User: One tyrosine stands out on this target: it is the only aromatic among the residues at the binding site, on a helical surface where lysines, a glutamate, small residues and polar ones sit close together. What should a binder put against a patch like that? The target is a DUF2785 domain-containing protein from Mammaliicoccus sciuri, and the binder is a nanobody.
Target sequence: MLDRSFSALIIGIVVEYLEEHEQLSQDVYEKIINLSIDYMDKETDVRGYVQGTGWIHSIAHGSDLLATCVRSKYYSGDCNKVILKVIAKKLYQLNTDLSCYIDDEDERQAFIIEALLENGLTDQELSNWVSELFVSVNQTDLNQSEEAYLSYFRIRKNIKDFLKTLYFRLKFNQKYQVTQDKIEEILNKLYLELTQQGE
Starting nanobody: QVQLQESGGGLVQSGGSLRLSCAASRNVDILNYMGWYRQAPGNQRELVASINFVDEINYVDSVKGRFTISRDIAENTVYLQMNSLNPEDTAVYYCKGVTVENGDTNEYWGKGTQVTVSS

Modelled complex:
């Protein structure tokens, strides 16, 4: 765990250095972005700070690395869909004790989205992806088990926190109104359900 | 409009196997969620197995290791392989599909197929 997370952090720093000094080649870049996507896809340790151990932050470091890869001049946009799918997969990821993200991982995952928008992802494409985020968790059978019941609320918290973070970043940027409106619609629907005003 | 059609139900002896299929009546580009549900007499409909848009698969505990959900993306068909059946698996099995079109969620249910497991 710590070795993978530390490696992701170091690789991100190295990529930035190499590109800043015009020493990053296309071949090395292609290897790094593919490894970065694979790292995020497979990483299941979603812990931030662990008392007695310190910062693990594997998802945050992977997110920073992936955002760095997306900002590179070598990024072509061909990975937009797979990167979005991996972000969604990580929003659905809980620890073995069913704990959700609590250490700013939503902020780091939003860096990837901002980088994608700067590098060819359209407002409409992002809005469509946002619309998909709750679909699967909303199918949870709450009566199946205590674990299903807890997972339902914890995954929804990950998604809500991520959408709130993304919303305000887009709003402060004063861009991407289609996605902003979609997030407002989604969050307002959740608010109405909680207050029993959804008719 | 999408119609889901289940097939493969029937009568089987305890310990036997059945394979259920759920196919869309029209070509649908993306199914964001597909699930198998079952309802025994006097009970509520319950989830059996599902596959979501990030390809995560879930099973209810009572079927883990015995049932396998899979899909054929080209045919827009989801399968439920049911092995080591026991009488407690007797139910009407329903397929559920969910799509997202223009930001709107649409849910579709099949008509159901009877599975009866004799002791």
């Amino acid at each position: 765990m710590l070795d993978r997370s530390f490696s992701a952090l170091i690789i991100g720093i190295v990529v930035e250095y190499l590109e800043e000094h015009e020493q990053l080649s296309q071949d090395v870049y292609e290897k790094i972005i593919n490894l970065s996507i694979d790292y995020m896809d497979k990483e299941t340790d979603v812990r931030g700070y662990v008392q007695g151990t310190g910062w693990i932050h594997s998802i945050a470091h992977g997110s920073d690395l992936l955002a760095t890869c997306v900002r590179s001049k070598y990024y072509s946009g061909d990975c937009n869909k797979v990167i979005l799918k991996v972000i969604a997969k990580k929003l659905y990821q809980l620890n073995t004790d069913l704990s959700c993200y609590i250490d700013d991982e939503d902020e780091r995952q939003a860096f990837i989205i901002e980088a994608l928008l700067e590098n060819g992802l359209t407002d409409q494409e992002l809005s469509n992806w946002v619309s998909e985020l709750f679909v699967s968790v909303n199918q949870t059978d709450l009566n199946q088990s205590e674990e299903a019941y807890l997972s339902y609320f914890r995954i929804r918290k990950n998604i809500k926190d991520f959408l709130k973070t993304l919303y305000f970043r887009l709003k402060f940027n004063q861009k991407y109104q289609v996605t902003q409106d979609k997030i407002e619609e989604i969050l307002n629907k959740l608010y109405l359900e909680l207050t029993q005003q959804g008719e | 409009q999408v119609q889901l059609q289940e097939s493969g139900g029937g009568l089987v002896q305890s310990g036997g196997s059945l394979r259920l299929s759920c196919a869309a009546s029209r070509n649908v580009d993306i199914l964001n969620y597909m699930g198998w549900y079952r309802q025994a007499p006097g009970n509520q409909r319950e989830l059996v197995a599902s596959i979501n848009f990030v390809d995560e698969i879930n099973y209810v505990d009572s079927v883990k290791g015995r049932f396998t959900i899979s899909r054929d993306i080209a045919e827009n068909t989801v399968y439920l392989q049911m092995n080591s059946l026991n009488p407690e698996d007797t139910a009407v099995y329903y397929c559920k599909g969910v799509t997202v079109e223009n930001g709107d969620t649409n849910e579709y249910w099949g008509k159901g197929t009877q599975v009866t497991v004799s002791s």

Advisor: That tyrosine is Tyr92 of the target, with Lys85, Ala88 and Lys89 nearby in sequence, and Glu132, Val135, Ser136 and Gln139 also in the site. Mutations to the nanobody's three binding loops, CDR1 to CDR3, show what the patch accepts. The structures and the verdicts on binding are all computed; no experiment stands behind them. Residues are counted straight along each chain, not by an antibody scheme.

User: Start with CDR2. What does Asp55→Ile do?

Advisor: It is predicted to bind worse, so the running best remains the starting design. Asp55 forms a salt bridge with the target's Lys85, while Ile55 finds no steady partner. The likely reason is charge: a neutral side chain cannot pair with a lysine.

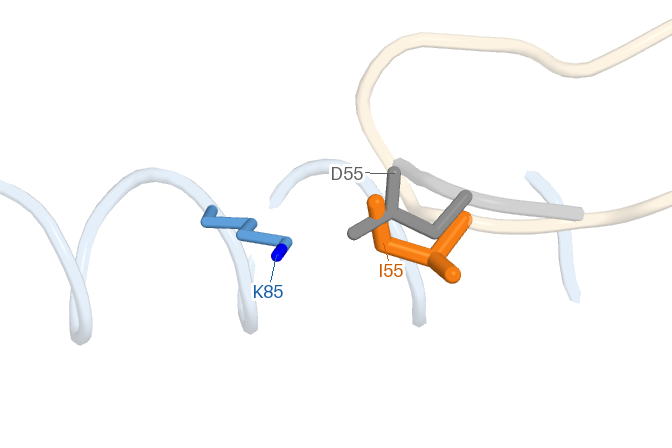
Close-up of Asp55→Ile on the binder beside the target's Lys85, with the old side chain in gray, the new one in orange and the target in blue. Each close-up shows one of several predicted models, with close polar atoms joined by dashes; the discussion ignores those that don't recur across predictions.

User: Now four at once: Asn52→His in CDR2, plus Val100→Tyr, Thr105→Met and Glu107→Leu in CDR3.

Advisor: The calculation strongly disfavors this set, and the running best is unchanged. In that design, Asn52 packs against the target's Ser136 and Val100 against Ser131 and Glu132, while Thr105 and Glu107 only graze Val135 and Gln139. The model finds no trustworthy placement for the variant, so its new contacts can't be read. Three of the four new side chains are bulkier, so crowding may contribute, but no single mutation can be blamed.

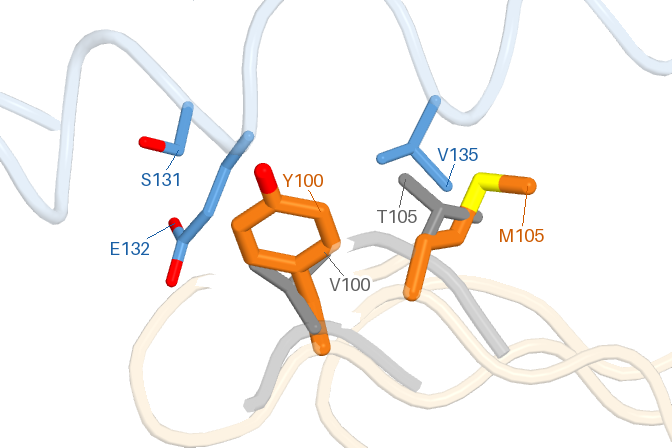
Val100→Tyr and Thr105→Met, with the variant laid onto the earlier design's pose, near the target's Ser131, Glu132 and Val135.

User: What about Tyr33→His in CDR1, Val54→Thr in CDR2, and Gly103→Ala + Glu107→Ile in CDR3?

Advisor: Together they are expected to hurt, and the running best stands. The nanobody shifts on the target. Tyr33 packs on Gln139, whereas His33 meets Val135 and Ser136. Thr54 keeps Val54's contacts with Ala88 and Lys89. Ala103 moves onto the target's Glu185 and Ile186, away from Gly103's light touches on Ser131 and Lys182, and Ile107 has no steady contact. The binder's Asp104 gains a salt bridge with Lys189, but Val100 loses Glu132. That new charge pair evidently doesn't make up for the rest, and the contacts don't single out a culprit.

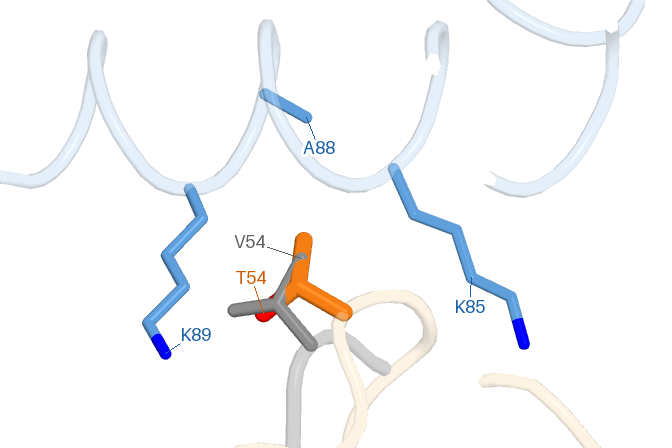
Val54→Thr on the binder, beside the target's Lys85, Ala88 and Lys89.

User: Try Asn52→Arg in CDR2 with Val98→Ala in CDR3.

Advisor: This pair is predicted to bind far worse, leaving the running best as it was. Asn52 packs on Ser136 and Val98 on Val135 of the target. No reliable pose emerges for the variant, so the fate of Arg52 and Ala98 is unknown. One plausible factor is size, since alanine offers less greasy surface to Val135 than valine does, but the arginine could matter as much.

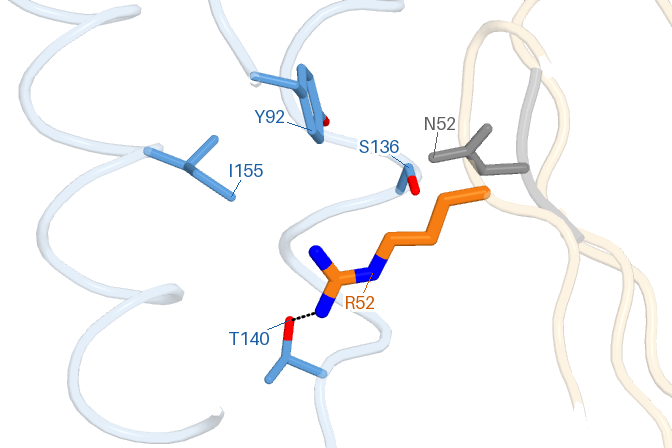
Asn52→Arg on the binder, near the target's Tyr92, Ser136, Thr140 and Ile155.

User: And two neighbors in CDR2, Phe53→Leu + Val54→Ile?

Advisor: The calculation sees practically no difference, so neither mutation is carried forward. Phe53 packs on Ala88, Tyr92, Glu132 and Leu133. Leu53 keeps only Tyr92 from that group, adding packing on Ser136 and a hydrogen bond from its own backbone to that residue. Ile54 holds Ala88 and Lys89 and reaches Tyr92 as well. Both replacements stay greasy, which may be why losses and gains roughly balance.

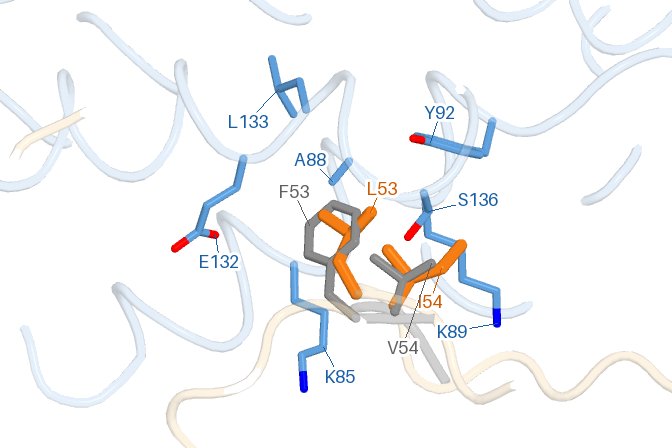
Phe53→Leu and Val54→Ile on the binder, with the target's Lys85, Ala88, Lys89, Tyr92, Glu132, Leu133 and Ser136.

User: Back to CDR1, with Tyr33→Trp alone.

Advisor: This one is favored by the calculation, and Trp33 enters the running best. Tyr33 packs on the target's Gln139; Trp33 keeps that contact and adds Ser136. Nearby, the binder's Val54 trades Ala88 for Tyr92. Since nothing else is mutated, the predicted gain belongs to this mutation, probably through tryptophan's larger aromatic surface.

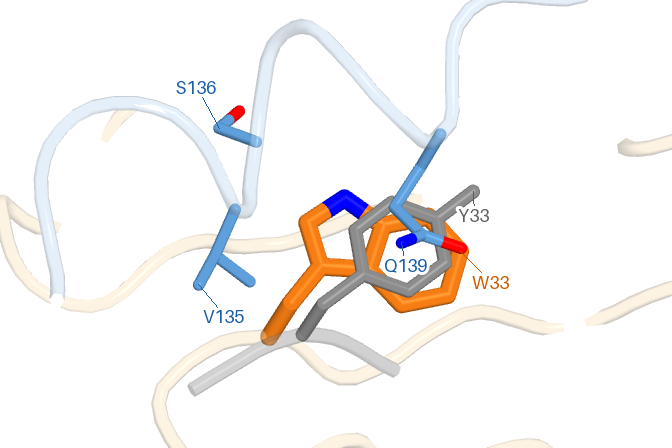
Tyr33→Trp on the binder, facing the target's Val135, Ser136 and Gln139.

User: On top of Trp33, take Phe53→Tyr in CDR2 with Val98→Asn, Val100→Arg and Gly103→His in CDR3.

Advisor: A large loss is predicted, and the running best keeps only Trp33 as its change. There, Phe53 packs on Ala88, Tyr92 and Glu132, Val98 on Val135, and Val100 on Ser131 and Glu132; Gly103 just brushes Ser131 and Lys182. The variant has no dependable pose to compare. Swapping two valines for polar or charged side chains probably costs greasy packing, though the four mutations can't be separated.

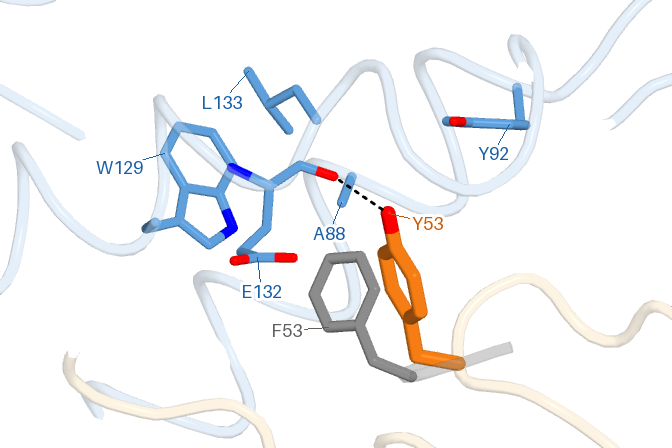
Phe53→Tyr on the binder, near the target's Ala88, Tyr92, Trp129, Glu132 and Leu133.

User: Another four: Met34→Val in CDR1, Val54→Ile in CDR2, and Val98→Ile + Gly103→Ser in CDR3.

Advisor: The set is expected to help, and all four mutations join the running best. Position 34 has no steady target contact before or after. Ile54 packs on Ala88, Lys89 and Tyr92, where Val54 meets Lys85, Lys89 and Tyr92. Ile98 keeps Val135 and adds Gln139. The biggest change is at 103: glycine barely meets the target, while Ser103 hydrogen-bonds to Gln124, Ser127 and Asn128 and packs on Ser127 and Lys182. Serine's hydroxyl suits this polar corner, which may explain part of the gain, but the credit is shared.

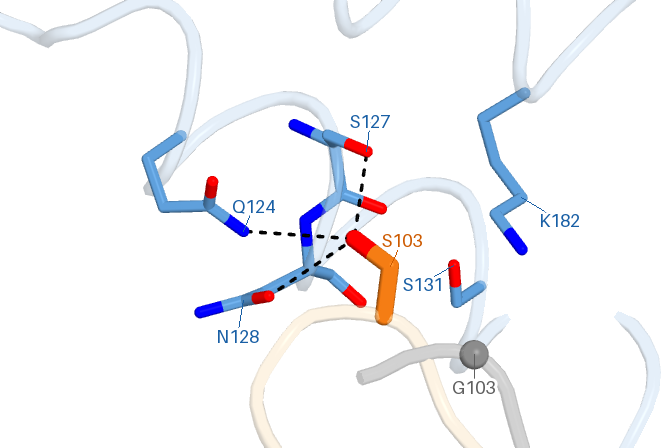
Gly103→Ser on the binder, among the target's Gln124, Ser127, Asn128, Ser131 and Lys182.

User: What if that new isoleucine in CDR3 becomes proline, Ile98→Pro?

Advisor: It is predicted to bind far worse, so Ile98 stays. Pro98 still packs on Val135 but loses Gln139, and the whole pose shifts. Elsewhere in the loop, Val100 gives up Ser131, and Ser103 loses its bonds to Gln124 and to the backbone of Ser127. Proline's rigid ring likely disturbs the loop, so the damage spreads beyond one side chain.

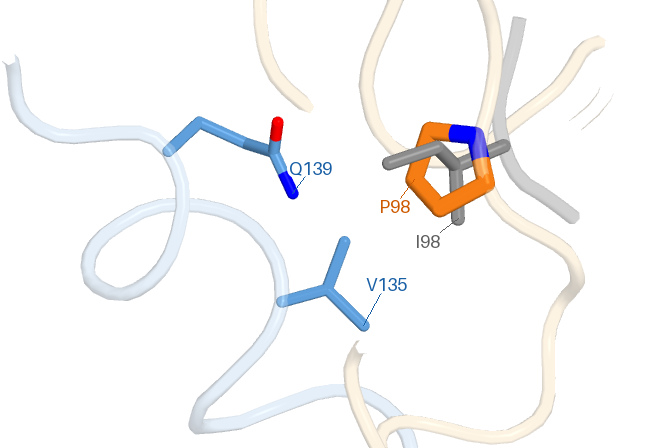
Ile98→Pro on the binder, beside the target's Val135 and Gln139.

User: Next, Asn32→Asp in CDR1, Asp55→Gly and Tyr59→Arg in and around CDR2, and Thr105→Ser in CDR3.

Advisor: The calculation disfavors this group heavily, and none of it is kept. In the running best, Asn32 hydrogen-bonds to and packs on the target's Glu132, Asp55 holds its salt bridge with Lys85, Tyr59 barely reaches Gln144, and Thr105 skims Ser131 and Val135. The variant's pose is too uncertain to read. An aspartate placed near Glu132 would set like charges together, one possible cause among four mutations.

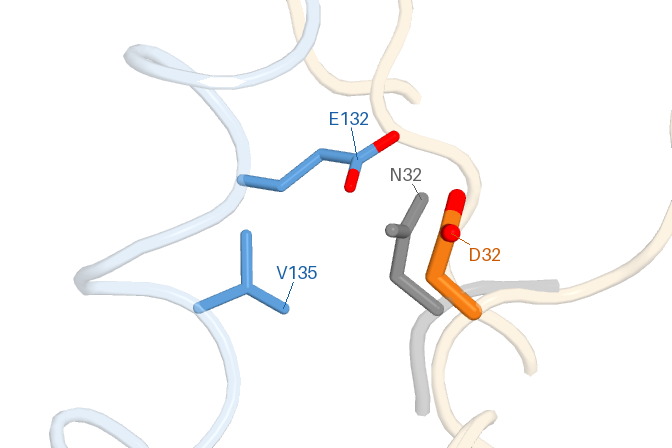
Asn32→Asp, with the variant laid onto the earlier design's pose, near the target's Glu132 and Val135.

User: And a milder mix: Asn32→Ser, Ile54→Leu, Ser103→Ala and Thr105→Ser?

Advisor: That mix is predicted to bind worse, and the running best holds. Ser32 retains the hydrogen bond and packing on Glu132. Leu54 keeps Ala88, Lys89 and Tyr92 and gains Lys85. Ser105 loses the faint touches of Thr105. The clearest loss is at 103, where alanine packs only on Lys182 and the hydrogen bonds are gone. Alanine has no hydroxyl, so that is the likeliest cost, though the step doesn't isolate it.

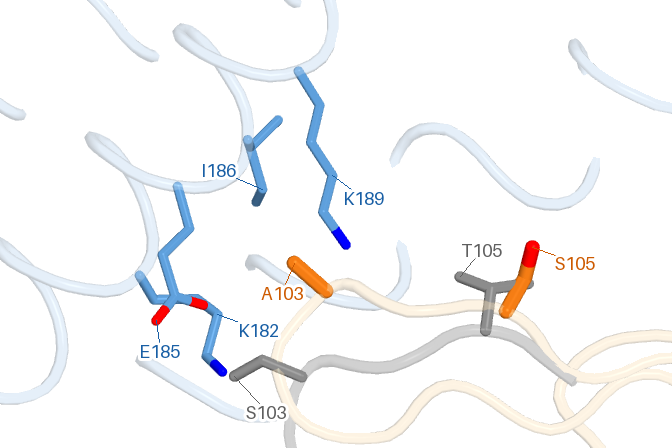
Ser103→Ala and Thr105→Ser, with the old binder laid onto the new pose, near the target's Lys182, Glu185, Ile186 and Lys189.

User: Then CDR2 alone, with Ile54→Pro.

Advisor: It is expected to hurt, so Ile54 remains. Pro54 has no steady contact, giving up Ala88, Lys89 and Tyr92. Its neighbors suffer too: Phe53 loses Ala88, and Asp55 loses its salt bridge with Lys85. Proline probably restrains the loop in a way that pulls all three residues off the target.

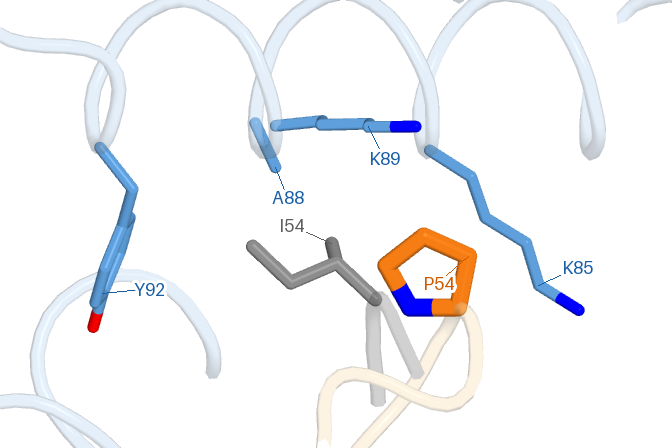
Ile54→Pro on the binder, with the target's Lys85, Ala88, Lys89 and Tyr92.

User: Now Asn32→Ser in CDR1 with Asp104→Glu in CDR3.

Advisor: The pair is favored by the calculation, and both mutations enter the running best. The contacts don't explain why. Ser32 matches Asn32's hydrogen bond and packing on Glu132, Glu104 loses Asp104's faint touch on Lys182, and Ser103 gives up its side-chain bonds to the backbone of Ser127 and Asn128. Which mutation helps is left open.

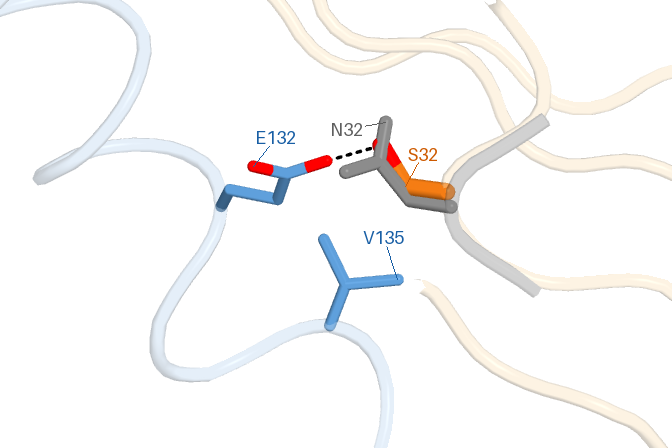
Asn32→Ser on the binder, near the target's Glu132 and Val135.

User: Phe53→Gln in CDR2, plus Asn102→Ile in CDR3?

Advisor: These are predicted to bind worse together, and Phe53 and Asn102 stay. Phe53 packs on Ala88 and Glu132. Gln53 keeps Glu132 and gains hydrogen bonds to Tyr92 and to the backbone of Glu132, Leu133 and Ser136, but it loses Ala88. Residue 102 only grazes Gln124 and Asn128 either way, and Trp33 adds packing on Val135. More hydrogen bonds don't bring a better prediction here, perhaps because glutamine gives up phenylalanine's greasy surface.

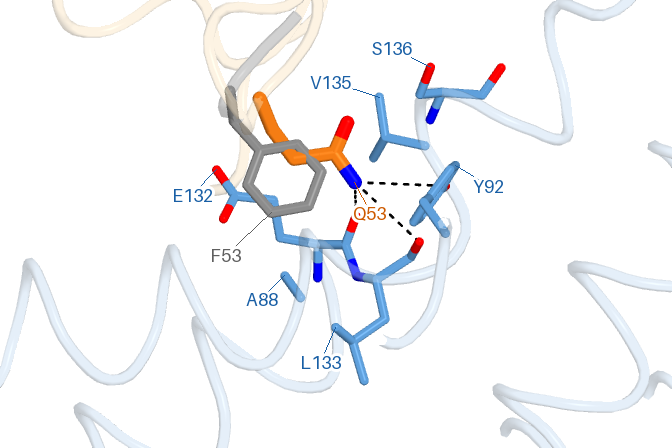
Phe53→Gln on the binder, among the target's Ala88, Tyr92, Glu132, Leu133, Val135 and Ser136.

User: And Phe53→Ala + Asp55→Leu, both in CDR2?

Advisor: This pair is disfavored by the calculation, and the running best doesn't change. Ala53 only skims Lys85 and Glu132, and Leu55 has no steady contact, so the salt bridge with Lys85 is lost. Ile54 also drops Tyr92, while Trp33 picks up Val135. Losing the charge pair is a likely part of the cost, as with Asp55→Ile, with the small alanine perhaps adding to it.

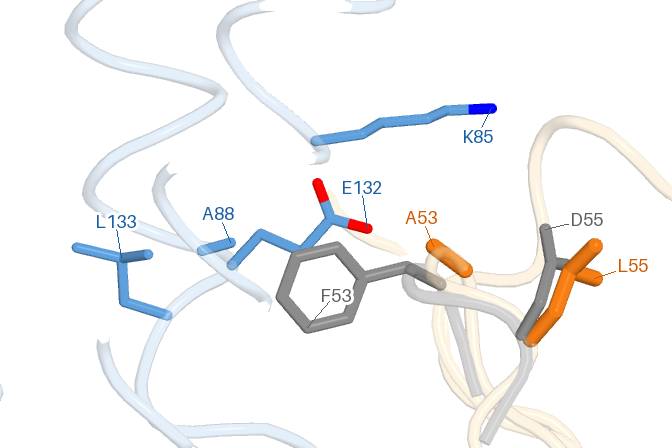
Phe53→Ala and Asp55→Leu on the binder, near the target's Lys85, Ala88, Glu132 and Leu133.

User: So which design comes out on top?

Advisor: The best is the running best from the Asn32→Ser + Asp104→Glu step. It also carries Tyr33→Trp, Met34→Val, Val54→Ile, Val98→Ile and Gly103→Ser, and it is predicted to bind far better than the starting design.
Best design: QVQLQESGGGLVQSGGSLRLSCAASRNVDILSWVGWYRQAPGNQRELVASINFIDEINYVDSVKGRFTISRDIAENTVYLQMNSLNPEDTAVYYCKGITVENSETNEYWGKGTQVTVSS

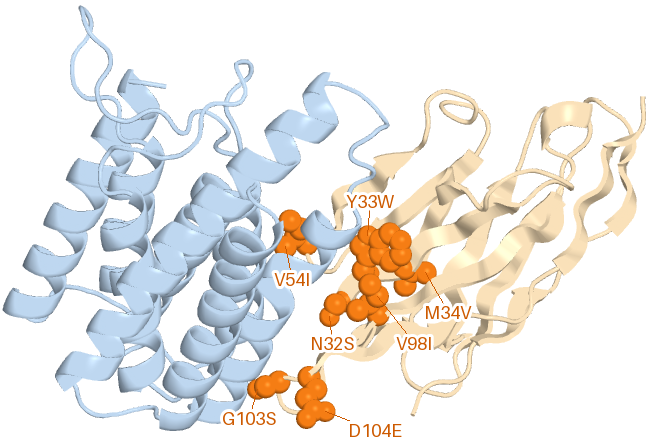
The whole complex, with the target in pale blue, the binder in pale orange and the side chains that differ from the start as orange spheres.

User: What does this target want from a binder, then?

Advisor: The predictions favor a negative charge at binder position 55, facing Lys85: Ile55 alone is worse, and the sets with Gly55 or Leu55 also lose. Beside it, position 54 favors isoleucine against Ala88, Lys89 and Tyr92, and proline is best avoided. Position 53 favors a large greasy side chain. Phenylalanine is kept, leucine is about even when paired with Ile54, and the sets with alanine, glutamine or tyrosine all fare worse.

In CDR1, Trp33 has the clearest support, packing on Ser136 and Gln139. At 32, a small polar residue can bond to Glu132; aspartate looks risky, though it was only tried in a group. Asn52, which bonds to Ser136 in the best design, is safest left alone, since the sets with histidine or arginine there do much worse.

In CDR3, position 98 favors a branched greasy side chain against Val135 and Gln139, and proline there is strongly disfavored. Val100 fits beside Asn128, Ser131 and Glu132, while the sets that bring in tyrosine or arginine fail badly. Ser103 suits the polar corner of Gln124, Ser127 and Asn128, although its benefit is never isolated. Lys96, never mutated, bonds to Gln139 and is worth keeping.

The broader lesson is to match each spot's character: charge for Lys85, greasy bulk around Ala88, Tyr92 and Val135, and small polar groups near Glu132 and Ser127. Counting hydrogen bonds alone would mislead, as Gln53 suggests. All of this is what the predictions favor, and whether any of these designs really binds remains unknown.